User: How does this starting nanobody sit on its target, a DUF600 domain-containing protein from Pseudomonadota?

Target: MEQLQQTIAQGVHDELPDTGWIHATYSFQAITRFFSETGHYLRSDGKTVSFVVEDEVSDAFRELRPKMAAIHENGHAWYTATLTLSPDGNFRFDFIYDELPAFEIIPSPDKWADEFRTYPRPELQDRIPAQPKD

Nanobody: DVQLVESGGGLVQPGGSLRLSCAASGFTISDFIMGWFRQAPGKEREFIGAINPARATKWYAYSEKGRFTISRDNSKNTLYLQMNSLRPEDTAVYYCAATDNEILSDGRFDYWGQGTLVTVSS

Co-folded model of the target and the binder:
Amino acid sequence: MEQLQQTIAQGVHDELPDTGWIHATYSFQAITRFFSETGHYLRSDGKTVSFVVEDEVSDAFRELRPKMAAIHENGHAWYTATLTLSPDGNFRFDFIYDELPAFEIIPSPDKWADEFRTYPRPELQDRIPAQPKD
Amino acid sequence: DVQLVESGGGLVQPGGSLRLSCAASGFTISDFIMGWFRQAPGKEREFIGAINPARATKWYAYSEKGRFTISRDNSKNTLYLQMNSLRPEDTAVYYCAATDNEILSDGRFDYWGQGTLVTVSS
Repeated sequence: MEQLQQTIAQGVHDELPDTGWIHATYSFQAITRFFSETGHYLRSDGKTVSFVVEDEVSDAFRELRPKMAAIHENGHAWYTATLTLSPDGNFRFDFIYDELPAFEIIPSPDKWADEFRTYPRPELQDRIPAQPKD
Repeated sequence: DVQLVESGGGLVQPGGSLRLSCAASGFTISDFIMGWFRQAPGKEREFIGAINPARATKWYAYSEKGRFTISRDNSKNTLYLQMNSLRPEDTAVYYCAATDNEILSDGRFDYWGQGTLVTVSS
């Protein structure tokens, strides 16, 4: 668990410049078979820069989710993990368990069905996003 | 006129690797969400993953142990799919797709290539 968080924090830090930034955040949104991620850092000049991490780091996020669910009191898996990183090397993870992820690309119904089969949340099933019109 | 042309498909042995290319014309790929899909014989089309270069966002459906990697070369206006450790069940027609819409289903892109066949067989 701690080793995965360290791998993630190091991987996010590796995308940042050596100097000239104030803080960074990295967001990983997940259900069992569908993921979305992006990061941002604030430069000292006030400009925000977007980034994503290498696949190895994305894999660490994917491994973290079921391991955390296995020790969760109710067996719940988080839907959003947010890493906050500062230039002094301090970092913090925040996890959202009770809000479904707001994906820009909406997963197909079978992916939502697989998620709720794996991690049942009857109180959230009526919140599944509507499929886009076509 | 928007065009997407996939290439790089072919016959490959199990355990092999293949890199697919998607050359785009009529638009700049950095302005679009670009994605890869596949359709195996007798199965529905399957989303592999997508990137939004402008916002540095990526989406992906699970692929075992990160065997597939999406990348791009903006100077060549080309999207890539690197496929490693290929298995017979990866046999499919692979499609490149693009959209400038912000909200989609994972099967609902606006523009599609004609596909390139990948066959994994000994």

Expert: All structures and binding effects here are computed, not measured. Numbering runs sequentially along each chain, without an antibody scheme.

Around CDR2, binder Lys58 and Tyr60 pair backbones with target strand residues Glu37 and Phe35, while binder Trp59 lies between that strand and a target loop. In CDR3, binder Leu104 and Asp106 hydrogen-bond to that loop's backbone.

User: Binder Leu104 pairs with target Glu104 and Ile106 and rests on Ile105. How does the mutation p.Leu104Val affect the bound state?

Expert: It is predicted to be greatly stabilised, and this becomes the parent sequence, the basis for the next step. Valine keeps those contacts, and additions elsewhere include binder Phe109 against target Ile105. Its beta-branched shape may favour the extended backbone that pairing needs.

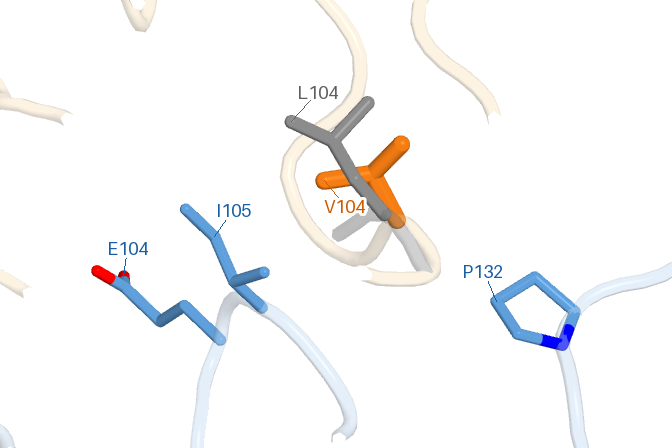
p.Leu104Val near target Glu104, Ile105 and Pro132, with the old side chain gray, the new orange and target residues blue. In every panel, a dashed line is a polar contact in that particular model; only those that persist from model to model count as bonds in the text.

User: Binder Ser105 lies against target Pro132. Gain, loss or no change from p.Ser105Arg?

Expert: A large predicted loss. No reliable pose emerges, so it is only an inference that arginine is too long for this spot.

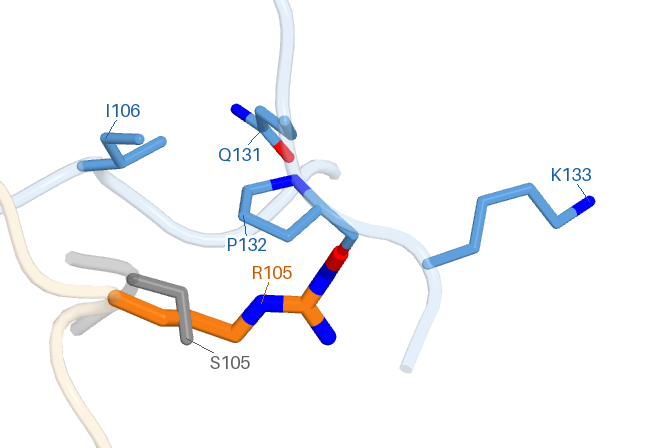
p.Ser105Arg with target Ile106, Gln131, Pro132 and Lys133.

User: Binder Ala56 touches target Ser50 and bonds through its backbone to Thr38; binder Arg108 salt-bridges target Asp134. After p.Ala56Leu and p.Arg108Lys, how does binding compare?

Expert: It is predicted to be worse than for the parent sequence. Leucine keeps target Ser50 but loses the Thr38 bond, and lysine meets Asp134 without a salt bridge. Either polar loss could contribute.

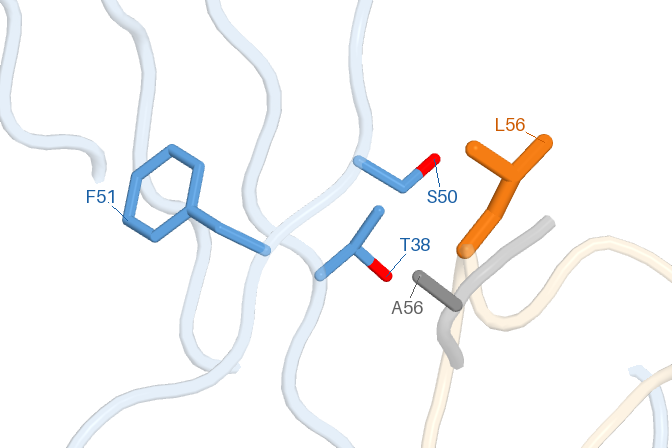
p.Ala56Leu with target Thr38, Ser50 and Phe51.

User: Binder Lys58 pairs with target Glu37 and touches Val52, while binder Ser105 meets target Pro132. With p.Lys58Asp and p.Ser105Leu, is the complex more or less stable?

Expert: Far less stable in the prediction, with no dependable placement. Aspartate might repel target Glu37, or leucine might crowd Pro132; this step cannot separate them.

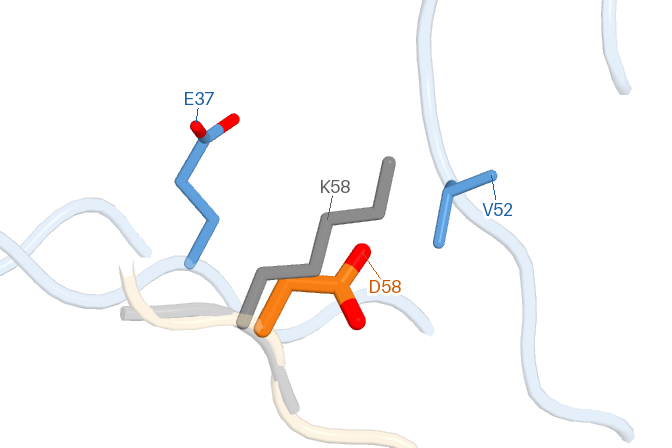
p.Lys58Asp with target Glu37 and Val52.

User: Binder Val104 pairs with the target loop, beside Ser105 on target Pro132. How would binding shift with p.Val104Ala and p.Ser105Asp?

Expert: It is expected to weaken sharply. Both new residues merely graze target Ile105 and Ile106, and the backbone bonds from binder position 104 disappear, suggesting that this stretch loses its alignment with the loop.

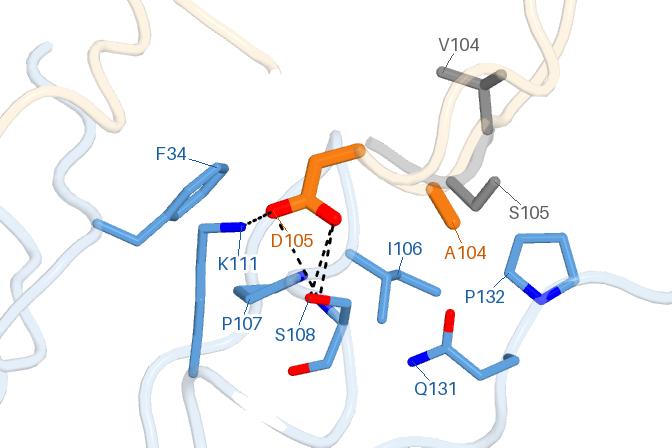
p.Val104Ala and p.Ser105Asp near target Ile106, Pro107 and Pro132, with the old binder overlaid on the new pose.

User: Binder Lys58 shares backbone hydrogen bonding with target Glu37. Which way does binding move with p.Lys58Pro?

Expert: Steeply downward, by prediction. There is no trustworthy pose, but proline lacks an amide hydrogen and restricts the backbone, so it plausibly disrupts strand pairing.

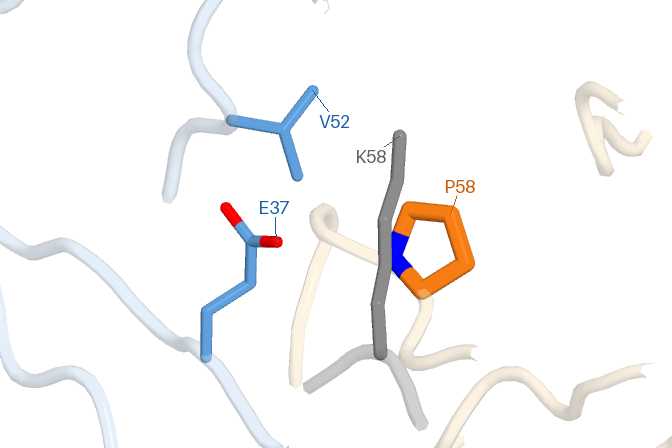
p.Lys58Pro overlaid on the earlier design's pose, with target Glu37 and Val52.

User: Binder Trp59 contacts target Phe34, Ser36, Glu104 and Ile105, and hydrogen-bonds to Ser36. What does p.Trp59Met do to the bound state?

Expert: The modelled bound state is destabilised. Methionine retains only the packing against target Ser36 and Ile105. A thin, flexible chain probably cannot replace a broad ring spanning strand and loop.

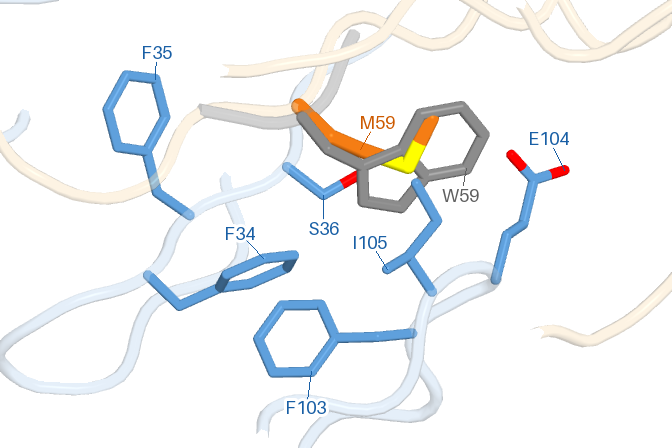
p.Trp59Met with target Phe34, Ser36, Glu104 and Ile105.

User: Binder Ile33 grazes target Ile105, and binder Lys58 lies along target Glu37 and Val52. Gain, loss or no change from p.Ile33Trp with p.Lys58Arg?

Expert: A large computed loss. Tryptophan reaches target Glu104 and Ile105, and arginine salt-bridges Glu37 and Asp55. However, binder Ala56 and Trp59 lose their hydrogen bonds to the target strand, so the added bulk may disturb the existing fit.

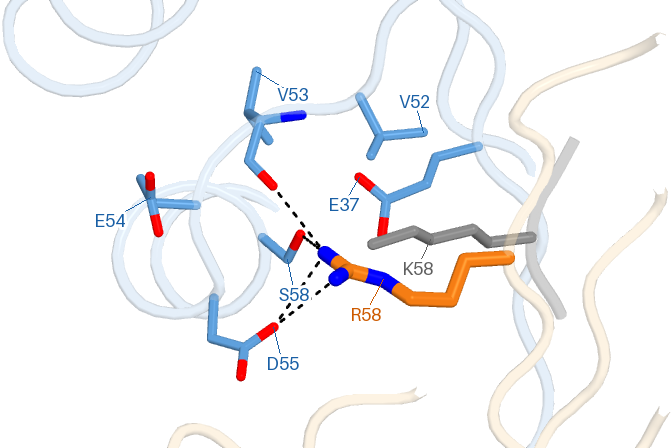
p.Lys58Arg with target Glu37, Val53, Asp55 and Ser58.

User: Binder Ala56 meets target Thr38 and Ser50, while binder Gly107 has no lasting contact. Following p.Ala56Leu and p.Gly107Asn, how does the binder compare?

Expert: It is predicted to bind better, and both mutations enter the parent sequence. Leucine gives up the target Thr38 bond but covers Ser50, Phe51 and Val52, a largely hydrophobic patch that may suit it. Asparagine finds no steady partner. Since the same leucine fares worse alongside p.Arg108Lys, the accompanying mutation matters, and neither earns sole credit.

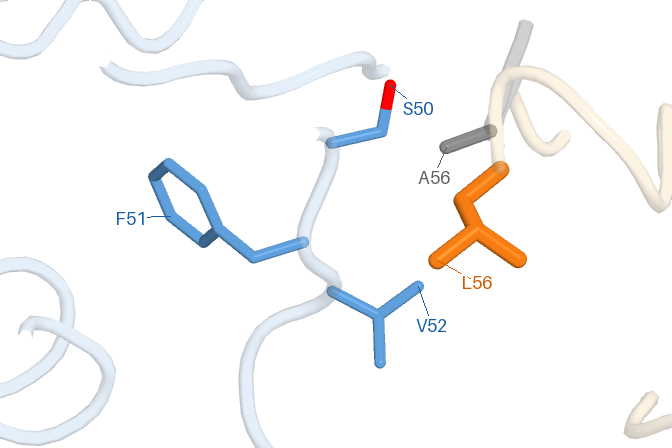
p.Ala56Leu with target Ser50, Phe51 and Val52.

User: Binder Asp106 bonds to the backbones of target Ile106 and Ser108, touches Pro107 and salt-bridges Lys111. How would binding shift with p.Asp106Ser?

Expert: It is predicted to weaken greatly, leaving no convincing pose. Serine is shorter and neutral, so losing the charge pair with target Lys111 is a likely cause.

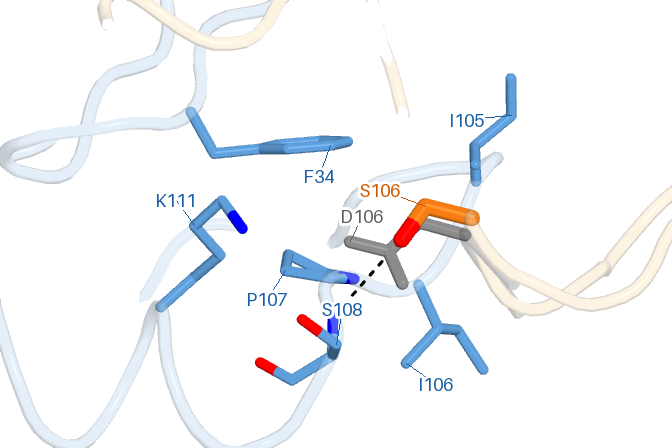
p.Asp106Ser with target Ile106, Pro107, Ser108 and Lys111.

User: Binder Leu56 covers target Ser50 through Val52, and binder Thr57 hydrogen-bonds to target Thr38. Which direction does binding take with p.Leu56Trp and p.Thr57Lys?

Expert: Far downward in the prediction. Tryptophan touches target His40 and Ser50 but leaves Phe51 and Val52. Lysine loses threonine's hydrogen bond and salt-bridges target Glu104, while binder Arg55 loses its own bridge there. The pair may sacrifice good packing for no extra charge pairing.

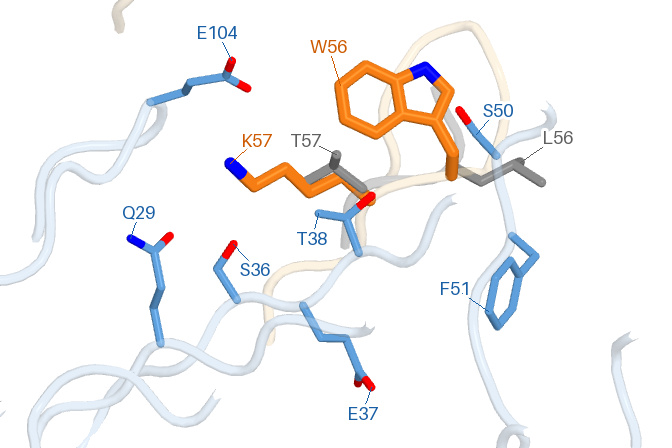
p.Leu56Trp and p.Thr57Lys with target Thr38, Ser50, Phe51 and Glu104.

User: Binder Ile33 just brushes target Ile105, and binder Arg108 salt-bridges target Asp134. Would p.Ile33Arg with p.Arg108Lys make the complex more or less stable?

Expert: Much less stable, as modelled. The new arginine salt-bridges target Glu104, but lysine scarcely reaches Asp134. Both steps containing p.Arg108Lys lose that bridge and fare worse, which suggests it matters without isolating it.

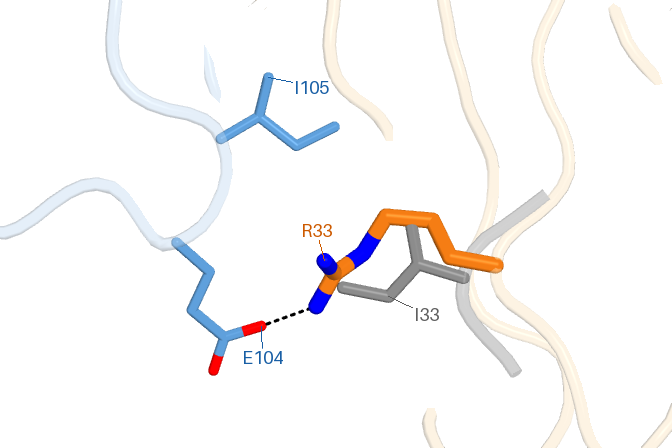
p.Ile33Arg with target Glu104 and Ile105.

User: Binder Trp59 spans strand and loop, bonding to target Ser36, and binder Ser105 touches target Pro132. How do p.Trp59Tyr and p.Ser105Met affect the bound state?

Expert: It is predicted to be strongly destabilised. Tyrosine trades the target Ser36 bond for one to the Glu104 backbone, while methionine adds target Ile106 and Gln131. These contacts do not readily explain so large a drop.

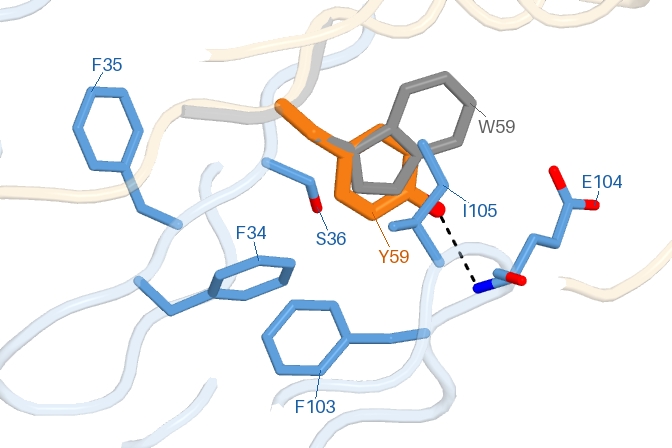
p.Trp59Tyr with target Phe34, Ser36, Phe103, Glu104 and Ile105.

User: Binder Ala54 skims target Ser50, and binder Ile103 rests on target Ile106. Gain, loss or no change from p.Ala54Trp with p.Ile103Tyr?

Expert: A large predicted loss. Tryptophan gains no contact, while tyrosine adds target Pro132 and a bond to the Ala130 backbone. Binder Thr57 loses its bond to target Thr38, but the cause remains unclear.

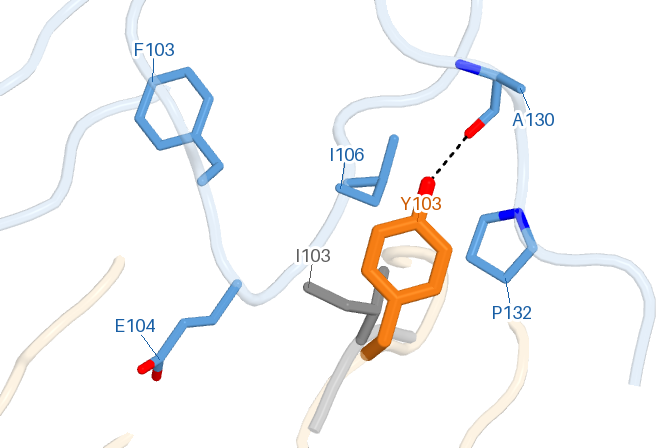
p.Ile103Tyr with target Ile106, Ala130 and Pro132.

User: Binder Ile103 and Asp106 both contact target Ile106, and the aspartate salt-bridges target Lys111. After p.Ile103Leu and p.Asp106Asn, how does binding compare?

Expert: Predicted binding is far worse, with no reliable pose. Asparagine keeps aspartate's size but, like serine, lacks its charge. That fits a need for an acid here, although leucine may contribute too.

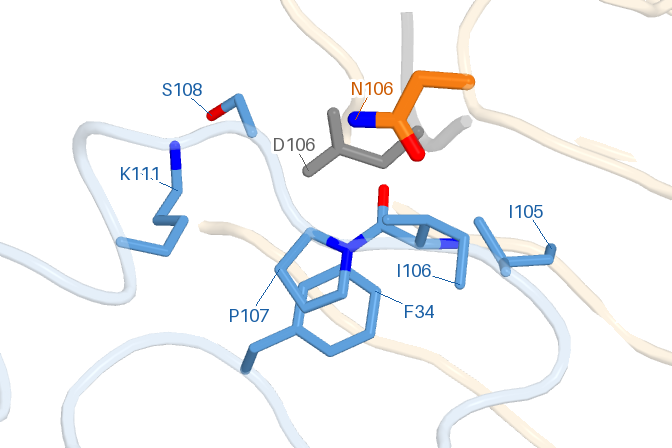
p.Asp106Asn with target Ile106, Pro107, Ser108 and Lys111.

User: Binder Asn101 has no persistent contact, and binder Ser105 sits against target Pro132. With p.Asn101Arg and p.Ser105Pro, is the complex more or less stable?

Expert: More stable, by prediction, and both mutations join the parent sequence. Arginine only brushes target Lys133, and proline stays on Pro132. Proline may stiffen CDR3 in its bound shape, but the contacts change little and neither mutation is tested alone.

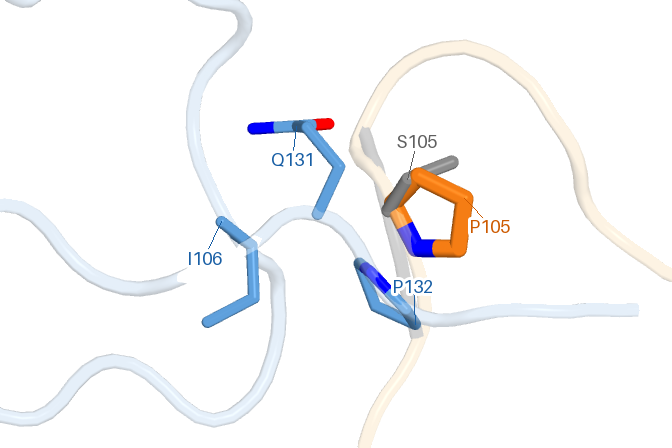
p.Ser105Pro with target Ile106, Gln131 and Pro132.

User: Binder Trp59 still contacts target Phe34, Ser36, Glu104 and Ile105, while binder Glu102 grazes target Glu104. How would binding shift with p.Trp59Phe and p.Glu102Arg?

Expert: It is expected to weaken markedly. Both replacements keep the same partners, though binder Thr57 loses its bond to target Thr38. The smaller ring may fill the site less well, but the contacts leave this unresolved.

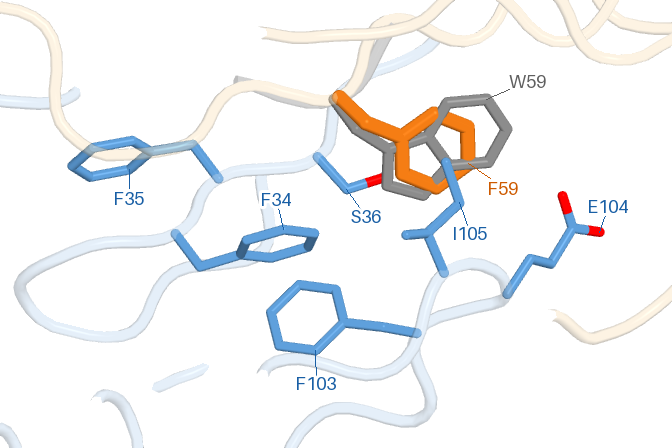
p.Trp59Phe with target Phe34, Ser36, Glu104 and Ile105.

User: Which design comes out best overall?

Expert: The one carrying p.Ala56Leu, p.Asn101Arg, p.Leu104Val, p.Ser105Pro and p.Gly107Asn. It is predicted to bind far better than the start, with a confidently modelled interface.

Sequence: DVQLVESGGGLVQPGGSLRLSCAASGFTISDFIMGWFRQAPGKEREFIGAINPARLTKWYAYSEKGRFTISRDNSKNTLYLQMNSLRPEDTAVYYCAATDREIVPDNRFDYWGQGTLVTVSS

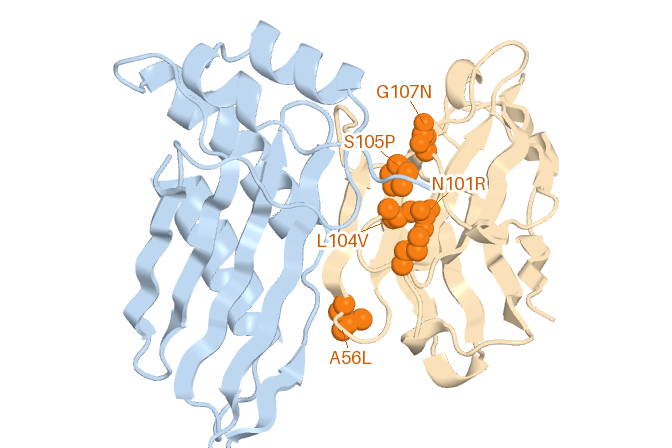
The whole final complex, with the target pale blue, the binder pale orange and side chains that differ from the start as orange spheres.

User: What does this target want from a binder?

Expert: The predictions favour backbone pairing at two sites. At the first, binder Lys58 and Tyr60 follow the target strand, with the broad ring of Trp59 reaching across to the loop. Nearby, the best design has binder Leu56 on target Phe51 and Val52, and binder Thr57 bonded to target Thr38.

At the second, along target Glu104 to Ile106, they favour beta-branched valine at binder position 104, the only improvement isolated here, and a compact residue such as serine or proline at 105. They also favour an acid at binder position 106 facing target Lys111 and, less certainly, arginine at binder position 108 facing target Asp134.

On the binder, the predictions argue against proline at 58, smaller replacements for Trp59, long side chains at 105 and neutral residues at 106. Extra bulk at 33, 54 or 103 also looks unfavourable, though that evidence comes only from paired mutations. Preserving the existing fit appears to matter more than adding contacts.